Interviewer: The target is a DUF2018 domain-containing protein from Helicobacter. The site is a largely helical surface that includes its C-terminal stretch, and the binder is an antibody Fv.

Target sequence: MWENKEDELDMFYGSPTDKWKDVIFNASRTLASKELDRLLEELALYELLFEEIECNVDLREFYYKVKNESSELKKRLEENKQSIALESTSKILSENE

Starting Fv: VH: EVQLVQSGAEVKKPGESLKISCKGSGYRFEVYFIGWVRQMPGKGLEWMGIIFPAFDYIRYSPSFQGQVTISADKSITTAYLQWSSLKASDTAMYYCARGRFFGSVLTMDLWGQGTLVTVSS VL: DIVMTQTPLSSPVTLGQPASISCRSSQSVLNIKGDNYLSWLQQRPGQPPRLLIYEASNRFSGVPDRFSGSGAGTDFTLKISRVEAEDVGVYYCMQTLQYPFTFGGGTKVEIK

Backbone model:
Amino acid sequence: MWENKEDELDMFYGSPTDKWKDVIFNASRTLASKELDRLLEELALYELLFEEIECNVDLREFYYKVKNESSELKKRLEENKQSIALESTSKILSENE
Amino acid sequence: EVQLVQSGAEVKKPGESLKISCKGSGYRFEVYFIGWVRQMPGKGLEWMGIIFPAFDYIRYSPSFQGQVTISADKSITTAYLQWSSLKASDTAMYYCARGRFFGSVLTMDLWGQGTLVTVSS
Amino acid sequence: DIVMTQTPLSSPVTLGQPASISCRSSQSVLNIKGDNYLSWLQQRPGQPPRLLIYEASNRFSGVPDRFSGSGAGTDFTLKISRVEAEDVGVYYCMQTLQYPFTFGGGTKVEIK
């Protein structure tokens, strides 16, 4: 008998990013919308910054380096993602008080 | 009203186990970080580790990884620091502190009164 | 690990005179958003630490305005404009940009 994938993922409760997704899914529409808008604006702001400083780094090449060549950069990327998820969660859940 | 209250002073012998507590009150405990800090006699502050109770997310300073266990019980708004086998070198003052975000910056804005642990033969 | 280096180790000060404490980090604690992950703590004799300054320059609630923080990136300063008897204690800088979080070695302020 094949188990439901969603049930298996619930049993492998793990990273802050996974738990953050659950927080977003269960937050009020208003709170979730505000946080998603904030994250979209921040990403767009970084894109604008790269355009303004005329960055000469090939982002595609840098992504490859992060994923395949540097365990340090890969670790830092994951840590940054977890930090963003924890900050987002703390703000959403404390505002529900 | 918002406070962290730690368990009382402990006098122990090497090899004994110990679990000290940090109870938060007056705020929603589980959605703020709790950090643990050691201060050896006459010395500065050392970061030991941190917990986010809502996720049971724990990070240790490398010097303390495997030396202590950090945990929390959200139902009684309490964080714990625990040794399975104390050493004389564990003699120190231990503080808990609450981490709160100011913008994106995590800041330890509330501190417990400290728990003195003395380990001697 | 980010190493935080404080100077001086001890700062004897005459009452009513200024005190200045330096903290240098081994790498920048400034993130790309312009936030400095640097706070200052005060530990009076026999007491737990308390927060004085967060984000390098913001006074925490209830902290007297004679305390001020400045600096960015790797170089930070805590100033007490007119030292009072109650300011005796040890002052620590702390970074929270990267795990593990780290403290400076502390600066003892005392009245001479």

How should the variants be read?

Designer: Every structure and outcome here is a model's prediction, not an experimental measurement. H: and L: mark the binder's heavy and light chains, and target residues have no prefix. Numbering runs sequentially along each chain rather than following an antibody scheme. Each variant is made from the running best and compared with it.

Interviewer: Does L:I32V make the association less stable?

Designer: No, predicted stability is about the same. In CDR-L1, isoleucine rests against Y46 and L49, while the shorter valine reaches only Y46. The L49 contact seems to matter little, and the start remains the running best.

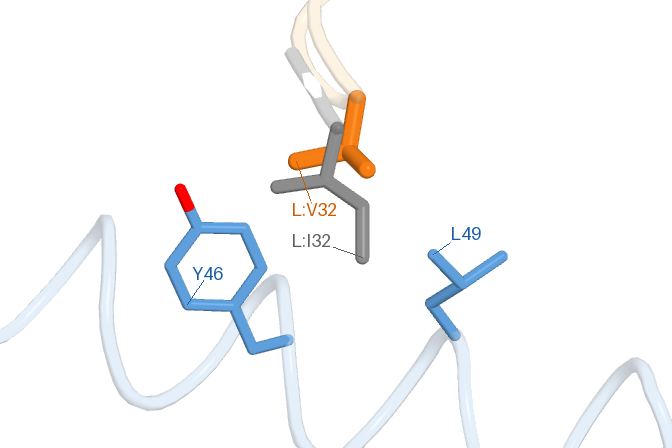
L:I32V beside Y46 and L49, with the old side chain gray, the new one orange and target residues blue. Each close-up shows one of several predicted models, with close polar atoms joined by dashes; the text counts only contacts that most of the models share.

Interviewer: Is H:F101G expected to enhance affinity, reduce it or leave it unchanged?

Designer: It greatly reduces predicted affinity. The CDR-H3 phenylalanine lies against E87 and S90, and with glycine there is no reliable bound structure. Losing the ring and loosening the loop could both contribute.

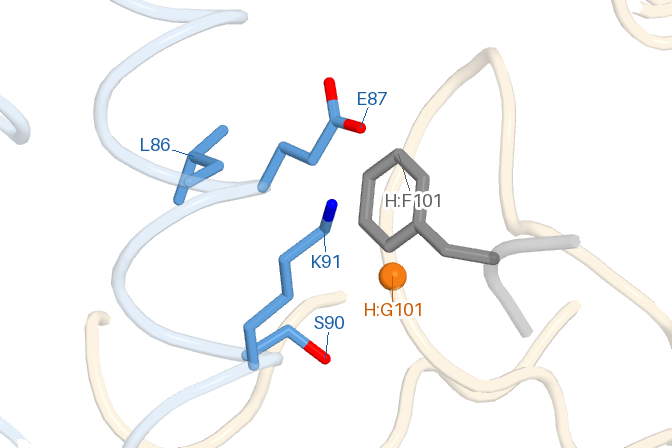
H:F101G with target L86, E87, S90 and K91.

Interviewer: Which binds more tightly, H:Y32H or the running best?

Designer: The variant is predicted to, and it becomes the running best. Tyrosine in this CDR-H1 position touches S94, whereas histidine hydrogen-bonds to E97, the target's last residue. A compact hydrogen-bond donor plausibly suits that acidic end.

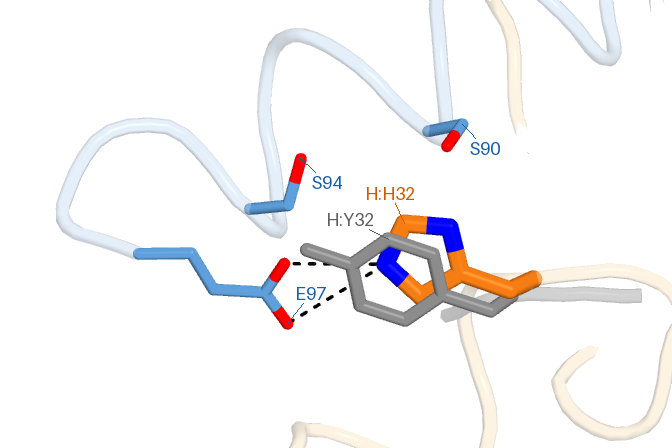
H:Y32H near target S90, S94 and E97.

Interviewer: Does H:Y27W/H:F101Y destabilise the complex?

Designer: No, the modelled association becomes more stable, and both mutations carry forward. H:Y27 has no consistent target contact, and tryptophan only grazes E97. H:Y101 lies against E87 and S90 as phenylalanine does. Elsewhere, H:H32 gains a hydrogen bond to S90 and H:R28 loses packing against E97. Neither mutation can be credited alone.

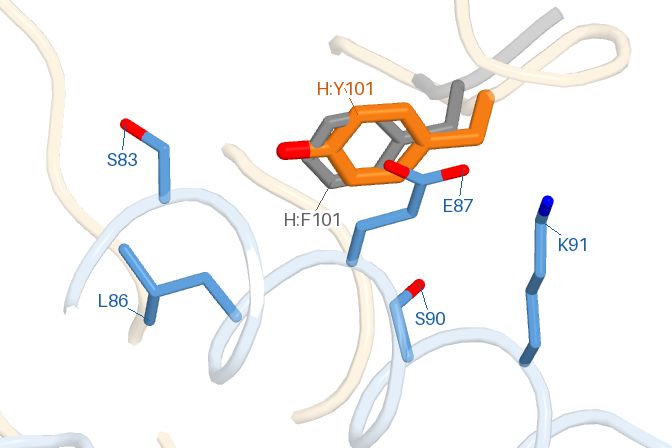
H:F101Y among target S83, L86, E87, S90 and K91.

Interviewer: How would you categorise H:R28Y/H:Y101Q?

Designer: As strongly affinity-reducing in the prediction. H:R28 in CDR-H1 leans on L93 and hydrogen-bonds to its backbone, with another backbone hydrogen bond involving E97, while H:Y101 covers E87 and S90. The variant cannot be placed with confidence, and the two effects cannot be separated.

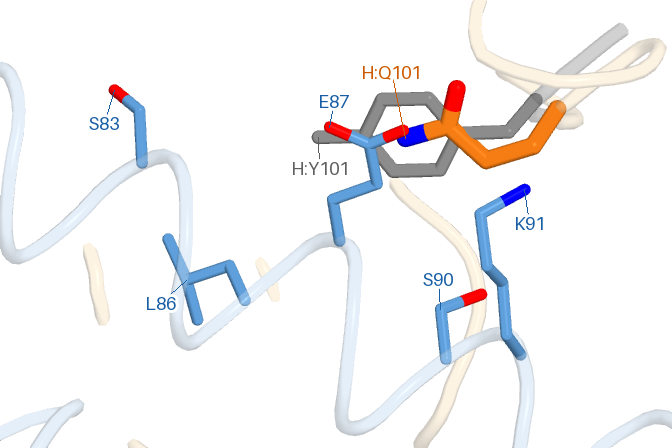
H:Y101Q beside target E87, S90 and their neighbours.

Interviewer: Compare H:F52P with the running best. Which holds the target more tightly?

Designer: The running best, by a wide predicted margin. H:F52 in CDR-H2 sits against L86, T89 and S90, and proline yields no dependable pose. It removes the aromatic surface and may also distort the backbone.

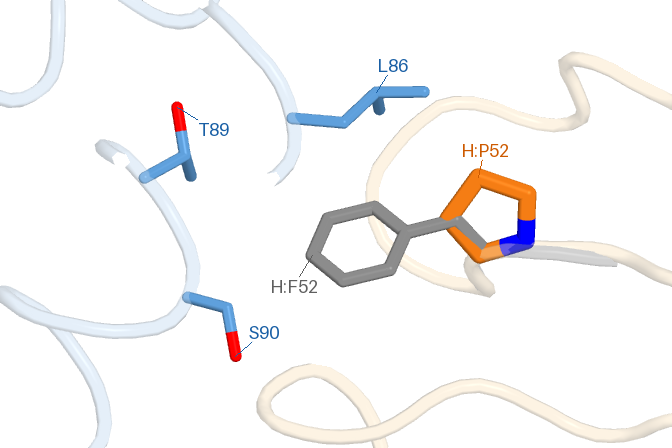
H:F52P with target L86, T89 and S90.

Interviewer: Is the association less stable with H:Y101R?

Designer: Yes, it is computed to be far less stable. Arginine might look like a partner for E87, but no trustworthy arrangement replaces tyrosine's packing on E87 and S90. Together with glycine, this suggests the position needs an aromatic ring more than a complementary charge.

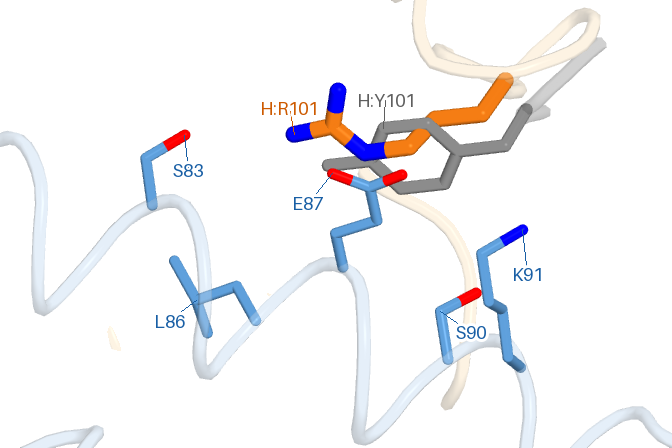
H:Y101R near target E87, S90 and K91.

Interviewer: Is H:Y57E enhancing, reducing or neutral?

Designer: It reduces predicted affinity. This CDR-H2 tyrosine contacts P16 and L86. Glutamate keeps both, adds a salt bridge to K19, touches W2 and hydrogen-bonds to N4, and other binder residues also engage the target's N-terminus. However, H:F55 loses P16, and the hydrogen bonds from H:H32 to S90 and H:S104 to E87 disappear. The additions apparently cannot offset these losses and a charge beside nonpolar residues.

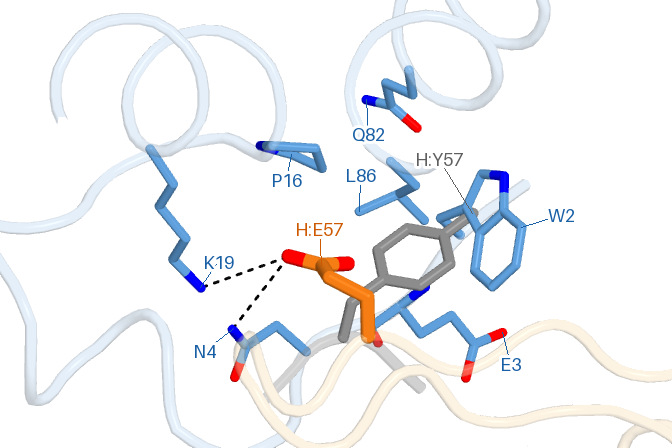
H:Y57E with target W2, N4, P16, K19 and L86.

Interviewer: Between H:F52W and the running best, which binds more tightly?

Designer: The running best is predicted to bind far more tightly. Tryptophan is still aromatic, yet gives no credible bound pose. The space phenylalanine fills against L86, T89 and S90 may be too small for it.

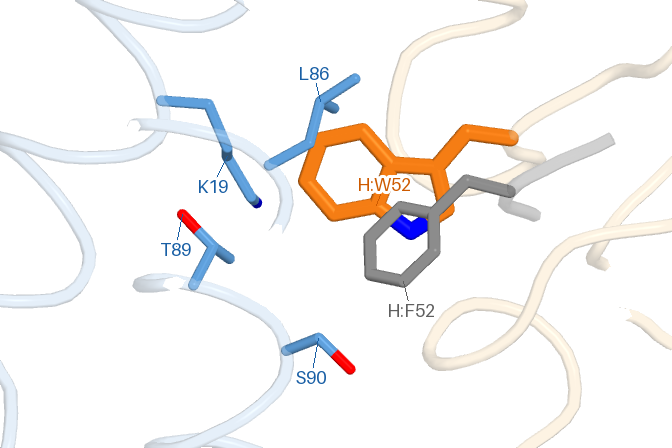
H:F52W near target K19, L86, T89 and S90.

Interviewer: Does H:Y101K/H:S104R weaken the association?

Designer: Yes, predicted stability falls sharply. In CDR-H3, the pair replaces the ring on E87 and S90 and the serine that hydrogen-bonds to E87. The new side chains' positions are uncertain. Added positive charge near K91 could be unfavourable, but neither mutation is isolated here.

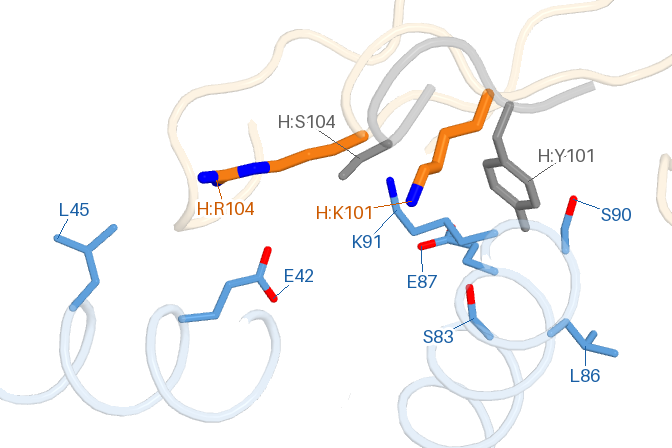
H:Y101K/H:S104R with target E42, L45, E87, S90 and K91.

Interviewer: Which category fits H:F52I?

Designer: Affinity-reducing, with a large computed loss. Isoleucine is hydrophobic, but offers no well-defined replacement for the packing on L86, T89 and S90. With proline and tryptophan also disfavoured, phenylalanine's particular size and flat shape seem important.

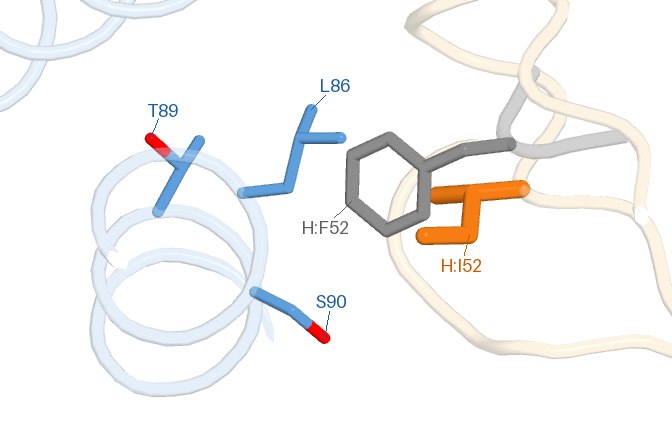
H:F52I beside target L86, T89 and S90.

Interviewer: Which is the tighter binder, H:S104E or the running best?

Designer: The prediction favours the running best by far. Serine hydrogen-bonds to E87, whereas glutamate forms salt bridges with R38 and K91 but brings its negative charge close to E87. The binder shifts, gaining some packing on L45 and K91, while L:K33 loses its salt bridge to E42 and H:F55 loses V23. Repulsion and displacement probably outweigh the new ion pairs.

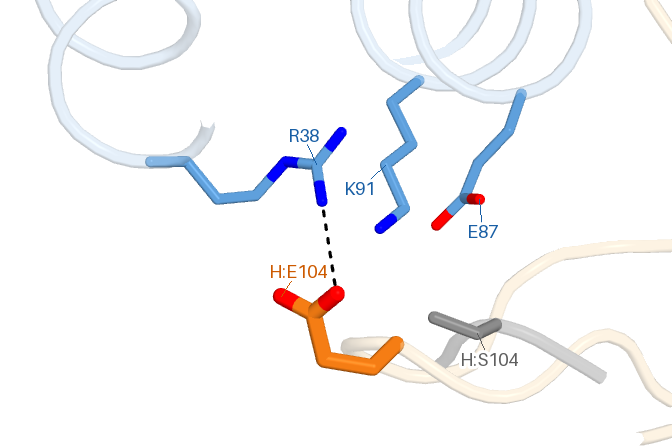
H:S104E among target R38, E87 and K91.

Interviewer: Does H:F55N make the complex less stable?

Designer: Yes, much less stable in the model. This CDR-H2 phenylalanine spans P16, K19, V23, L86 and T89, with a backbone hydrogen bond to K19. Asparagine touches only G14 and K19, and hydrogen bonds to S90, K91 and E97 vanish elsewhere. A small polar group seems unable to cover this largely nonpolar patch.

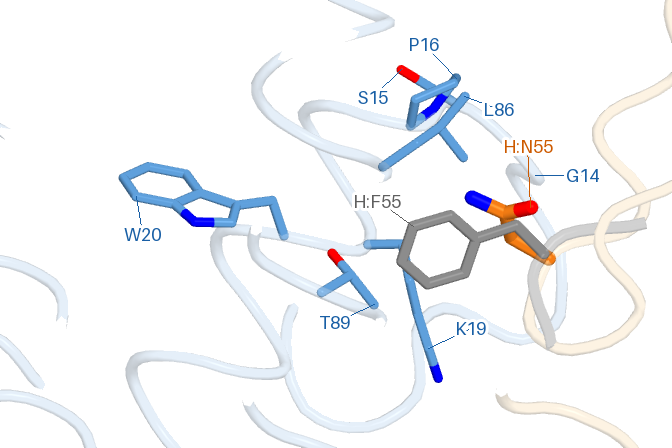
H:F55N with target G14, P16, K19, L86 and T89.

Interviewer: And how do you classify H:F55V?

Designer: As reducing expected affinity, though less severely. Of phenylalanine's partners, valine keeps only K19, and the same hydrogen bonds are lost elsewhere. It is nonpolar but probably too short to bridge across to L86 and T89.

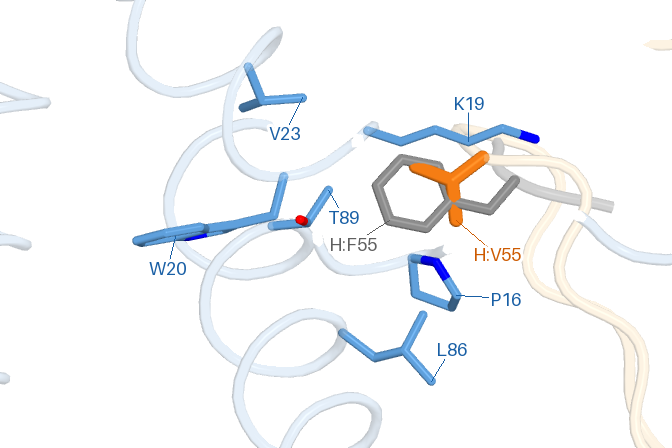
H:F55V near target P16, K19, V23, L86 and T89.

Interviewer: Set H:F33L against the running best. Which binds more tightly?

Designer: The running best, according to the prediction. Phenylalanine in this CDR-H1 position presses against L86, which leucine scarcely reaches. H:Y57 gains a hydrogen bond to Q82 while H:H32 loses its bond to S90. Poorer coverage of L86 is a likely cause.

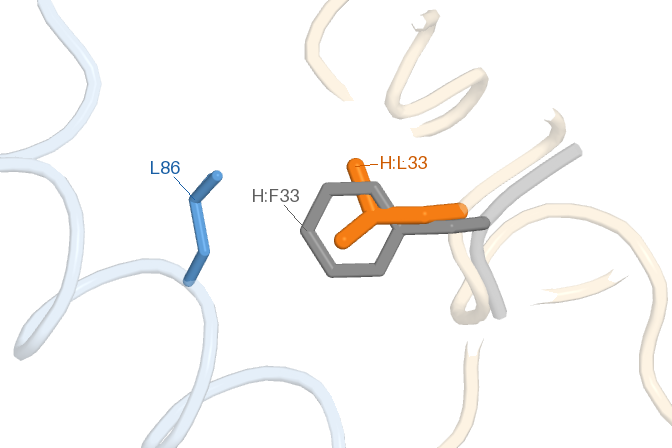
H:F33L beside target L86.

Interviewer: Does H:V31A cost the association any stability?

Designer: No, predicted stability rises, making this the running best. Alanine keeps valine's CDR-H1 contacts: packing on L93 and S94 and a backbone hydrogen bond to S90. H:F55 gains W20, while H:R28 loses its hydrogen bond to E97 and H:H32 its bond to S90. A smaller side chain may fit more easily, but the contacts do not clearly explain the gain.

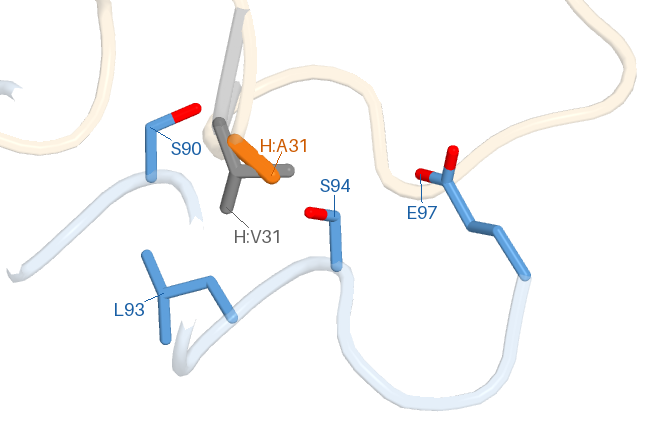
H:V31A with target S90, L93, S94 and E97.

Interviewer: Does H:W27S count as enhancing, reducing or neutral?

Designer: It reduces modelled affinity. Either residue only brushes E97, but with serine, H:H32 loses its hold on E97 and H:R28 moves from L93 to S94. The bulky ring may act indirectly, supporting the shape of CDR-H1.

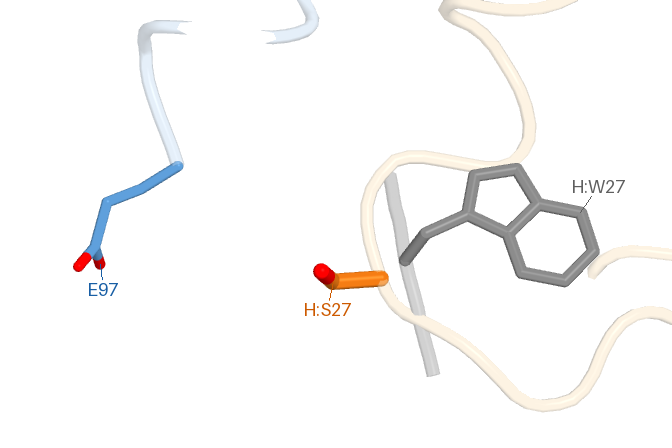
H:W27S near target E97.

Interviewer: Which binds more tightly, H:F55L or the running best?

Designer: Neither; their predictions look equivalent, so phenylalanine stays. Leucine retains P16, K19, L86 and T89 and adds A85, but gives up W20, V23 and the backbone hydrogen bond to K19. H:D56 gains a salt bridge to K19, and H:Y57 touches Q82. Alongside valine and asparagine, this suggests that nonpolar reach matters more here than aromaticity.

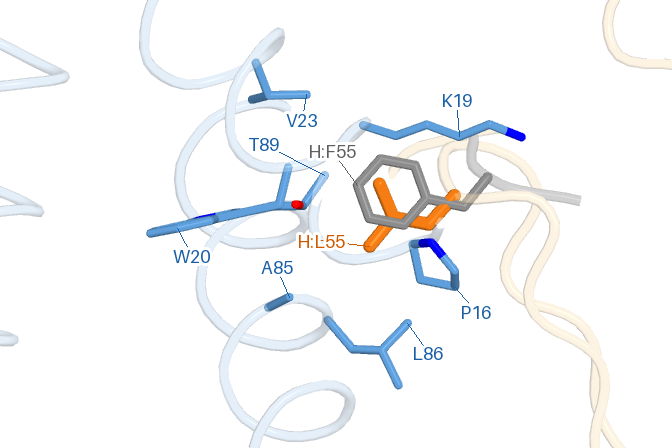
H:F55L among target P16, K19, W20, V23, A85, L86 and T89.

Interviewer: Which design is best overall?

Designer: The one carrying H:Y27W/H:V31A/H:Y32H/H:F101Y. It is predicted to bind far better than the start, and its interface is modelled with confidence.

Final Fv: VH: EVQLVQSGAEVKKPGESLKISCKGSGWRFEAHFIGWVRQMPGKGLEWMGIIFPAFDYIRYSPSFQGQVTISADKSITTAYLQWSSLKASDTAMYYCARGRYFGSVLTMDLWGQGTLVTVSS VL: DIVMTQTPLSSPVTLGQPASISCRSSQSVLNIKGDNYLSWLQQRPGQPPRLLIYEASNRFSGVPDRFSGSGAGTDFTLKISRVEAEDVGVYYCMQTLQYPFTFGGGTKVEIK

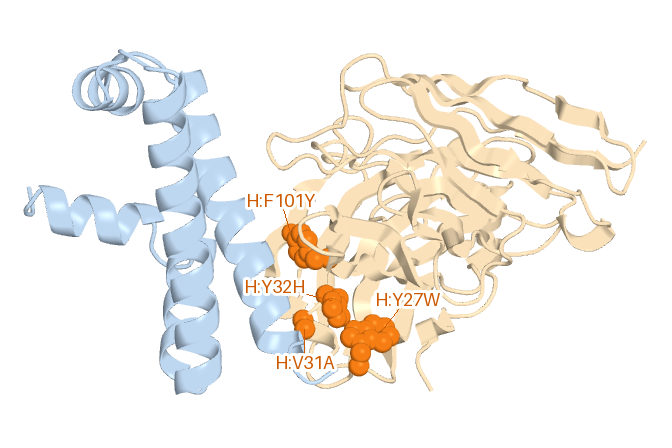
The final complex, with the target pale blue, the binder pale orange and side chains that differ from the start as orange spheres.

Interviewer: What does this target want from a binder?

Designer: The predictions favour hydrophobic packing around L86, with phenylalanine at H:33 and H:52, tyrosine at H:57, and phenylalanine or leucine at H:55 reaching across to P16 and K19. Beside E87, they favour an aromatic ring at H:101 and a small hydrogen-bonding serine at H:104. Toward the C-terminus, they prefer alanine at H:31, histidine at H:32 and a bulky ring at H:27. Salt bridges from H:R100 to E97 and L:K33 to E42 also appear, though no variant mutates those positions.

They argue against changing the shape of H:52, putting short side chains at H:55, or introducing charge at H:57, H:101 or H:104 merely because an opposite charge lies nearby.